# Designing a Minibinder against a Transposase IS200-like Domain

## The site and the starting design

A single tyrosine stands out in this binding site: it is the only aromatic side chain in a patch otherwise made of lysines, small residues and a few greasy ones. A tyrosine can take part in both nonpolar packing and polar contacts, so what a binder places beside it is a real design choice.

The tyrosine belongs to a bacterial protein, the transposase IS200-like domain-containing protein. Transposases help mobile DNA elements move within genomes.

Target sequence: MPKRRIILANNEIYHIYNKSVANEEIFGNKRNINFTLKLINYYRYPQKLRFSKFKILGSDARKTYWEGVLTKNPFVEIFAYSILPNHYHLLLKQLSDNGIRKFIANFQNSFAKYFNIKYDRRGSLFLNAFRGKRVDNDNILLHVSRYIHLNPVTSYLINLHELENEATTSFPIYMGKKYLEFVNPELIWGIMGSKEKYKKFVFDQEDYQKRLSIIKSFIQR

The binder is a helical minibinder of 91 residues.

Starting binder sequence: HRMSRAEREDELEALISKLEVLLIAAADNDDPSDATKRAYSARVDALSEQALDLIYALLRNADDDEEDELDIAEAHVRDLKRDVKGFIRSR

Folding the sequences together gives this model.
Amino acid sequence: MPKRRIILANNEIYHIYNKSVANEEIFGNKRNINFTLKLINYYRYPQKLRFSKFKILGSDARKTYWEGVLTKNPFVEIFAYSILPNHYHLLLKQLSDNGIRKFIANFQNSFAKYFNIKYDRRGSLFLNAFRGKRVDNDNILLHVSRYIHLNPVTSYLINLHELENEATTSFPIYMGKKYLEFVNPELIWGIMGSKEKYKKFVFDQEDYQKRLSIIKSFIQR
Amino acid sequence: HRMSRAEREDELEALISKLEVLLIAAADNDDPSDATKRAYSARVDALSEQALDLIYALLRNADDDEEDELDIAEAHVRDLKRDVKGFIRSR
């Protein structure tokens, strides 16, 4: 029997995770990370043109096309991300029927085609099914967001003091140091009370370690 | 009077821009009438032919760098035509 598909409801918030087949480091350089962020921004909306066709349009045509896209209902609203060498995390809300599935399929398929052509590679790039877990309260939302933002630190890729400028996560947007069109920090800032309180929360490593087993159990369950 | 090289380059840019607008229009029209499909087909044929004629005229006196740029422009024009036709056919 085929495995049961995850049922994803509109207006609910989810932690989404997927990884490369065979732990291949598909996001191992800045160009591939930057391309992934462009795809996430692009495919959060329904699209008539593939990203590869959009990119080759002249500047005026791209602007006209994108203005039209912005009048449509997006598939998802994105609160946080981390993109590590062989996997990614997203914290997002579904805004339209099957929106998360469409968004993930579109950006993963586009990235896989890009990567396979660029590196003369064949075959699947991502595991067949992403993992999704519903985040159903504000406390879990805050802890999952911190887990996502700390991922490059806990994976020993950077030190904690580097996090405010770390392009592989959404944390610099939360600190007001960077802007990405698709990251909405307002919900989590509102729950936490301020940007400064959120920074303290993320940097409280003692509290993070205390809560970590609960959050990992929640995510992996 | 014959067009200067600069006038040909400006006209080519304008024709490519018109092809790109046509692609967006064809992509956005989910249920075109048969008359609209014929209009899109006729327009993409006319614009692409004019653009290719200008490209070939520019190639006659192109240096190596200009030739590379014009080869890219030719591929882009041909891709735009193919994509418009593809949307018409899929409707």

The tyrosine is Y65 of the target. It lies on a helical stretch with K53, I56, D60, A61, T64, G68 and V69, while K48, L49, L57, G58 and K72 sit in loops. The binder meets this surface with two helices. From helix 1, E20 rests against L57 and A61 and hydrogen-bonds to the backbone of G58, L23 covers L49, and I24 sits against A61 and Y65. In the loop that follows, D30 forms a salt bridge with K48. From helix 3, H76 contacts I56, D83 pairs with K53, and F87 covers L49.

All of this is computed, not measured: the structures are predictions, and each verdict on binding reflects how a structure prediction model judges the interface. Each variant is compared with the best design so far.

## The lysines K53 and K48

The first variant carries D79M, on helix 3 of the binder. D79M in the binder, compared with the best design so far, produces looser predicted binding. The original aspartate makes only slight contact with the target's K53, and the model finds no placement for the variant that it trusts. Methionine brings no negative charge to a lysine, which may contribute, but so slight a contact leaves much unexplained. D79 stays.

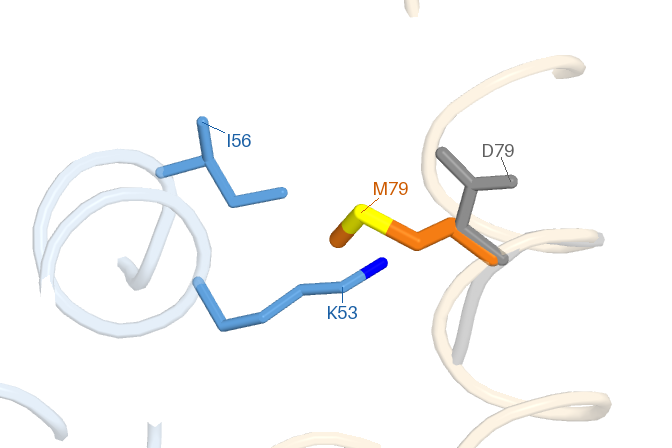
D79M, laid onto the earlier design's pose, near K53 and I56 of the target; the old side chain is gray, the new one orange and the target's residues blue. These views use one predicted model apiece and draw its polar contacts as dashes; the text counts only contacts that most of the models share.

The next edit is D30S, in the loop after helix 1. With D30S, the binder is predicted to bind the target less tightly. D30 holds K48 of the target in a salt bridge; with serine, the model offers no reliable pose from which to read new contacts. Serine is polar but uncharged, so the likely cost is the loss of a charged partner for the lysine. D30 is kept.

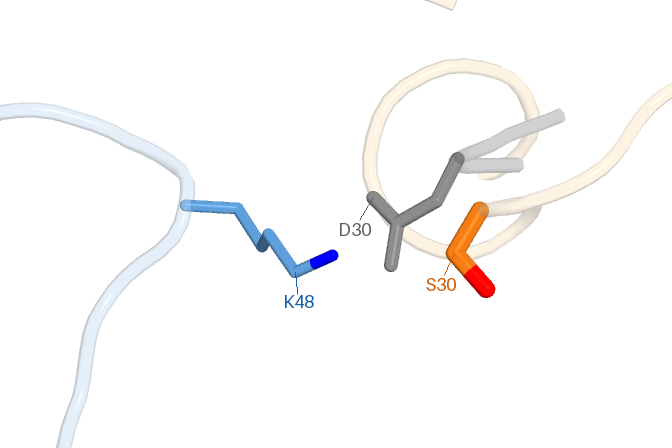
D30S beside K48 of the target.

## The helix from K53 to Y65

The edit I24F enlarges a side chain in the middle of helix 1. If I24F is introduced, the predicted verdict for binding is impairment. The isoleucine lies against A61 and Y65 of the target, and the model cannot place the phenylalanine variant with confidence. Phenylalanine is nonpolar too, so greasiness is not what changes; its larger ring may be too bulky here. I24 remains.

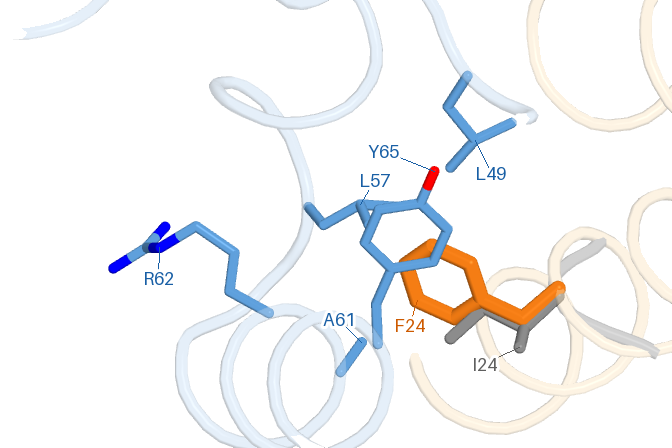
I24F, laid onto the earlier design's pose, among L49, L57, A61, R62 and Y65 of the target.

On helix 3, H76V swaps a histidine for a smaller, nonpolar side chain. H76V produces looser predicted binding than the best design so far. H76 sits against I56 of the target, where valine might seem a natural partner, yet the variant has no dependable modelled pose. Valine's smaller size may leave I56 less well covered, though the contacts cannot confirm it. H76 stays in place.

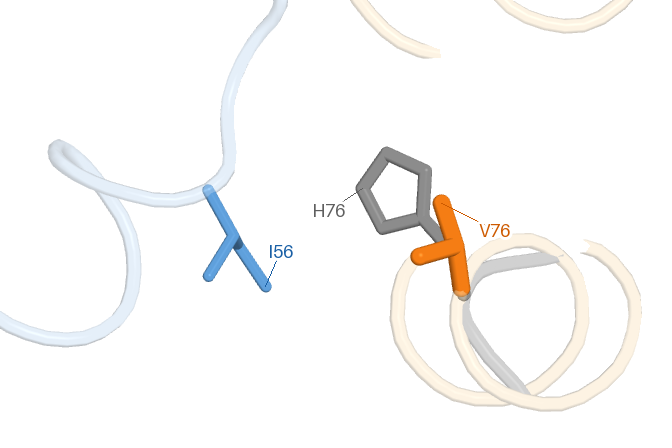
H76V, laid onto the earlier design's pose, facing I56 of the target.

E20G strips a helix 1 residue of its side chain. With E20G, the binder is predicted to bind less tightly. The glutamate does two jobs, resting against L57 and A61 of the target and hydrogen-bonding to the backbone of G58. The model gives no trustworthy pose for the variant, but glycine has no side chain with which to do either job, and that is the probable reason. The design keeps E20.

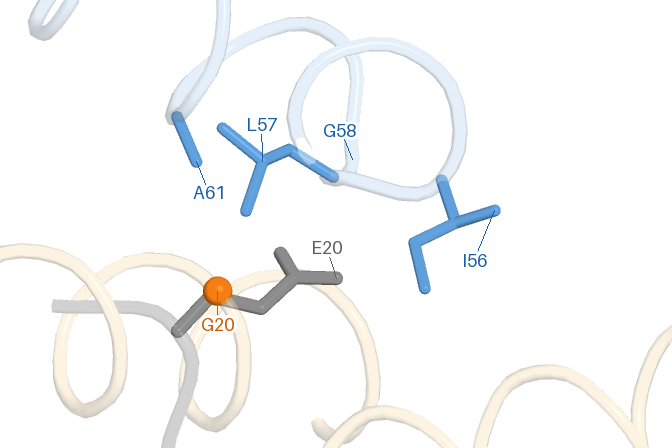
E20G near I56, L57, G58 and A61 of the target.

D79E returns to the helix 3 position near K53, this time preserving the negative charge. If D79E is introduced, the predicted verdict is again impairment. Glutamate is one carbon longer than aspartate, and once more the model settles on no clear placement. Because this edit keeps the charge and still fares worse, charge alone cannot account for the preference for D79, and the contacts do not supply the missing reason. The aspartate is retained.

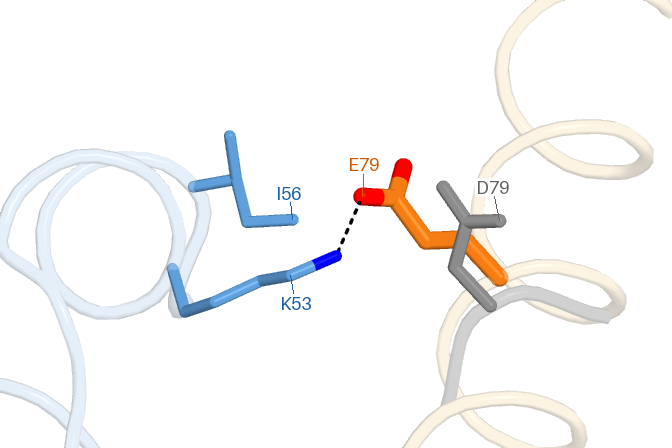
D79E near K53 and I56 of the target.

V21L lengthens a nonpolar side chain on helix 1. V21L produces tighter predicted binding than the best design so far. V21 has no steady contact with the target, whereas L21 reaches T64 and lies against it. The larger side chain probably helps by covering surface that valine leaves open. This edit is carried forward, and the variant becomes the best design so far.

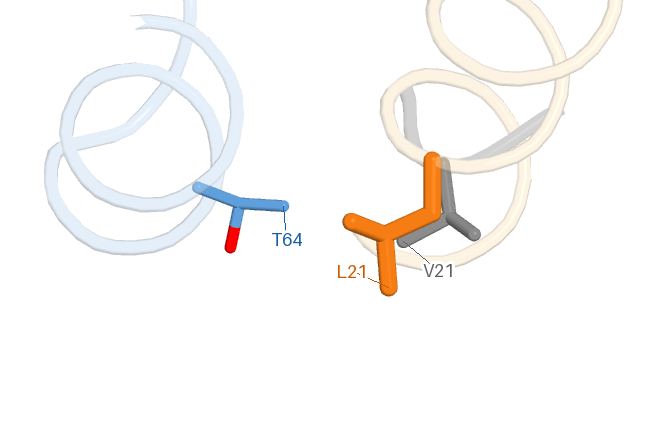
V21L beside T64 of the target.

E20Y puts an aromatic ring where the glutamate was. With E20Y, the binder is predicted to bind the target much less tightly. E20 had its contacts with L57 and A61 and its hydrogen bond to the backbone of G58, and no confident arrangement replaces them. Tyrosine is far bulkier and carries no charge, so it may be a poor substitute in this space. E20 is kept.

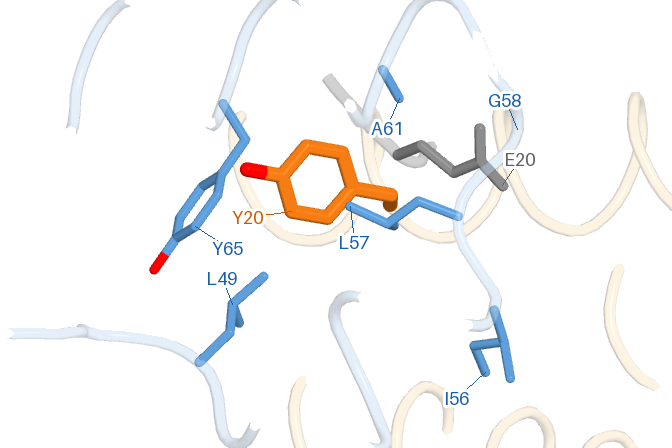
E20Y among L49, I56, L57, G58, A61 and Y65 of the target.

## The far end, from Y65 to K72

D28L replaces a charged residue near the end of helix 1 with a greasy one. If D28L is introduced, the predicted verdict is a large improvement. D28 only grazes K48 and K72 of the target; L28 instead lies against Y65 and G68. Elsewhere, I24 gains contact with T64, D30 adds a salt bridge with K72, and F87 now also covers K48. A plausible reason is that a nonpolar side chain suits the tyrosine's ring better than a charged one does. L28 joins L21 in the best design so far.

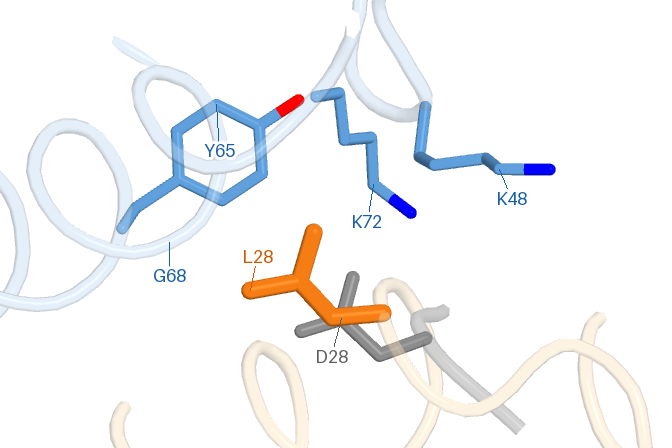
D28L near K48, Y65, G68 and K72 of the target.

## The corner formed by K48 and L49

F87N exchanges an aromatic residue on helix 3 for a small polar one. F87N produces much looser predicted binding. F87 covers K48 and L49 of the target, while N87 merely skims both, and I24 loses its contact with T64. A polar side chain is likely a weak match for the greasy L49. F87 stays.

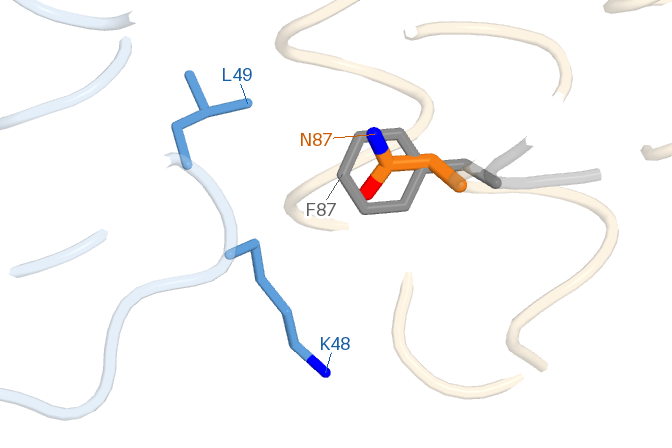
F87N beside K48 and L49 of the target.

F87W keeps the aromatic character but adds bulk. With F87W, the binder is predicted to bind much less tightly. W87 still lies against K48 but no longer against L49; I24 also loses T64, and D83 loses its packing against K53. The larger ring system may not fit this corner without disturbing its neighbors. The phenylalanine is retained.

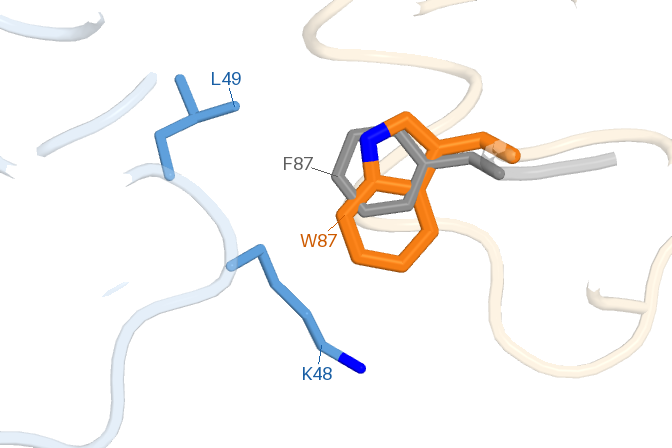
F87W beside K48 and L49 of the target.

F87Q offers a longer polar side chain. If F87Q is introduced, the predicted verdict is impairment. Q87 hydrogen-bonds to the backbone of K48, and A27 of the binder moves into contact with L49, but the broad cover from phenylalanine is gone. The new hydrogen bond apparently does not repay the lost nonpolar contact. F87 remains.

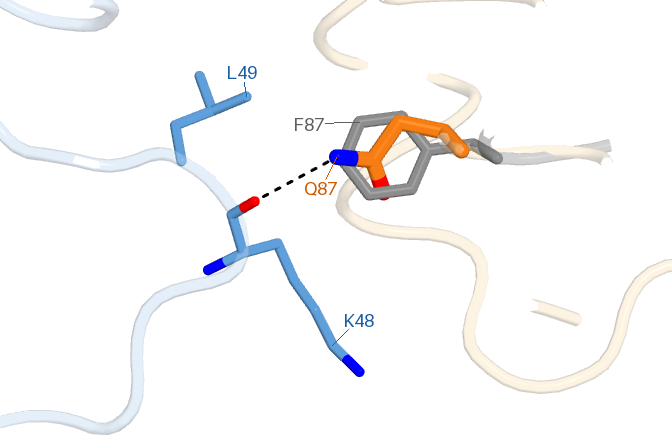
F87Q beside K48 and L49 of the target.

## The T64 and Y65 surface

I24V trims one carbon from the side chain in the middle of helix 1. I24V produces tighter predicted binding than the best design so far. I24 contacts T64 and Y65 of the target; V24 keeps both and also touches A61. The slimmer side chain may simply fit better, which agrees with the poor showing of the bulkier phenylalanine here. V24 is carried forward alongside L21 and L28.

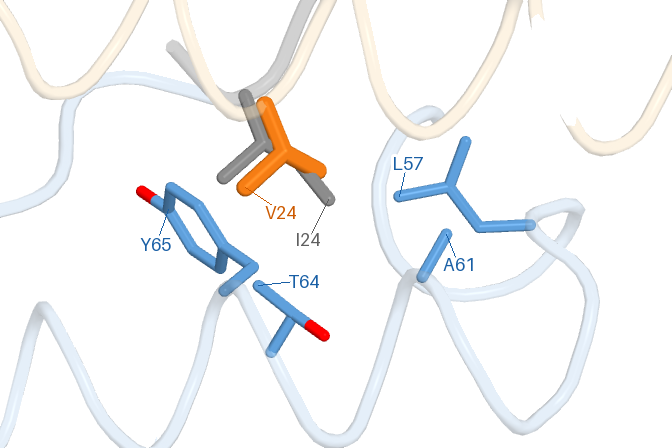
I24V near L57, A61, T64 and Y65 of the target.

L28I tests a side chain of the same composition but different branching. With L28I, the binder is predicted to bind less tightly. L28 lies against Y65 and G68, while I28 keeps only Y65. Size and greasiness are nearly unchanged, so the difference may come from shape. L28 stays.

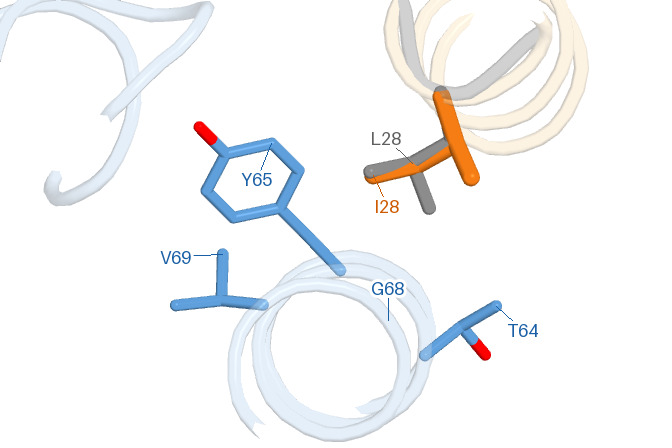
L28I near T64, Y65, G68 and V69 of the target.

## Both edges of the site

F87L swaps the aromatic ring for a smaller nonpolar side chain. If F87L is introduced, the predicted verdict is essentially no change. L87 touches K48 and L49 only lightly, but A27 gains Y65, L28 gains V69 and a hydrogen bond from its backbone to K72, and R82 no longer crowds the like-charged K53. These gains may offset the thinner cover at L49. With no clear advantage, the edit is not adopted and F87 stays.

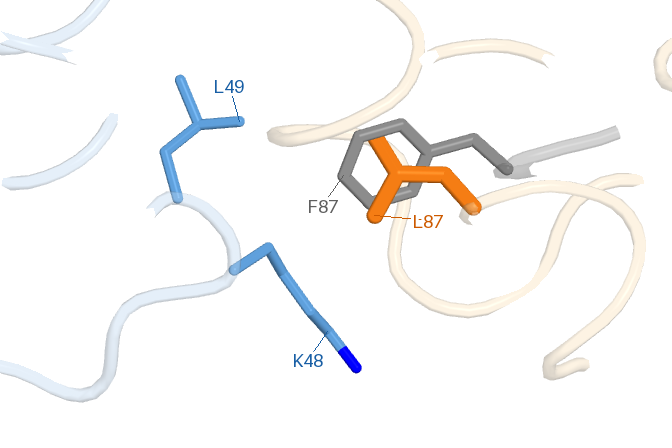
F87L beside K48 and L49 of the target.

L28N puts a polar side chain against the tyrosine. L28N produces looser predicted binding. Where L28 sits firmly against Y65 and G68, N28 makes only faint contact with T64, Y65 and G68. Asparagine is smaller and polar, so it probably gives the ring little nonpolar cover. L28 is kept.

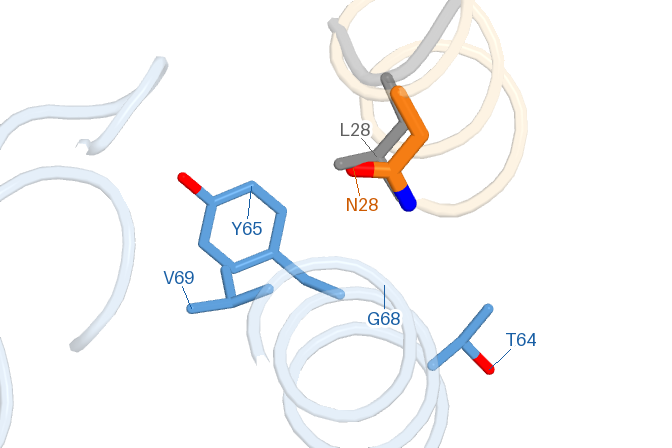
L28N near T64, Y65, G68 and V69 of the target.

R91Y changes the last residue of the binder. With R91Y, the binder is predicted to bind the target about as tightly as before. R91 places a positive charge near K48, an unfavorable pairing; Y91 removes it but adds only a light touch. L28 also gains V69 and a backbone hydrogen bond to K72, the same gains seen with F87L, again with no net benefit. R91 remains.

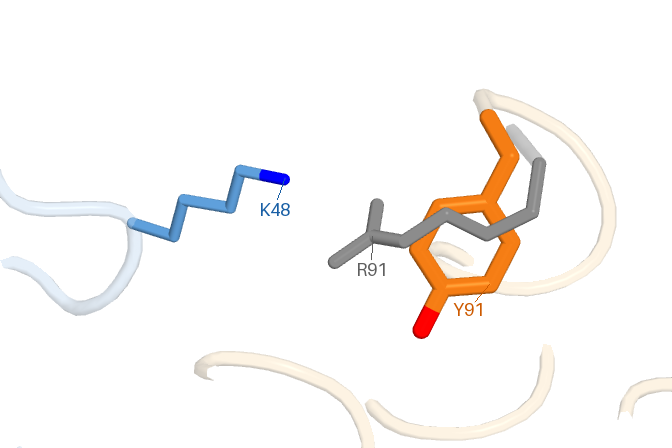
R91Y near K48 of the target.

## The final design

The best design overall is the starting binder with V21L/I24V/D28L, and it is predicted to bind far better than the start.

Final binder sequence: HRMSRAEREDELEALISKLELLLVAAALNDDPSDATKRAYSARVDALSEQALDLIYALLRNADDDEEDELDIAEAHVRDLKRDVKGFIRSR

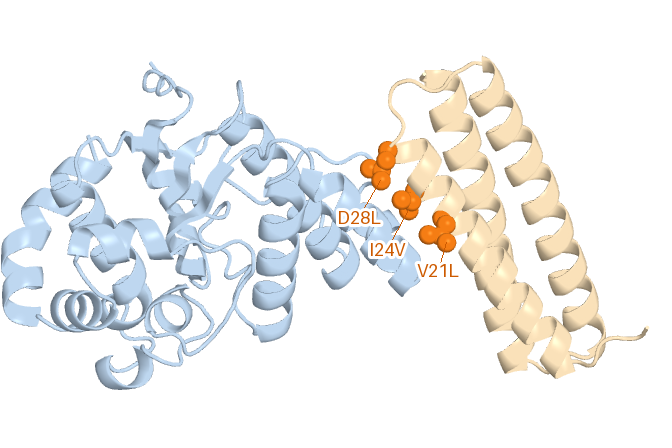
The whole final complex, with the target in pale blue, the binder in pale orange and the side chains that differ from the start as orange spheres.

## What this target wants from a binder

The predictions favor a nonpolar strip along helix 1, facing A61, T64, Y65 and G68. Position 28 wants leucine: aspartate, asparagine and even isoleucine do worse. Position 24 favors a slim nonpolar side chain, valine over isoleucine, with phenylalanine faring poorly in an earlier background. Position 21 favors leucine over valine.

Beside this strip, E20 does better than glycine or tyrosine, consistent with its double role at L57 and G58. At the lysine edge, D30 outdoes serine, which supports keeping a negative charge near K48 and K72. D83 pairs with K53 but is never varied, so its importance is only presumed. D79 is preferred for reasons the contacts do not show, and H76 is preferred over valine at I56.

At K48 and L49, position 87 wants a nonpolar side chain of moderate size: phenylalanine and leucine are predicted to be about equal, while asparagine, glutamine and tryptophan fall behind. Polar groups against the greasy patches, and excess bulk at positions 24 and 87, are best avoided. Positive charges near the lysines look unhelpful in principle, yet removing the one at R91 brings no predicted gain. Whether any of these designs binds in reality remains unknown.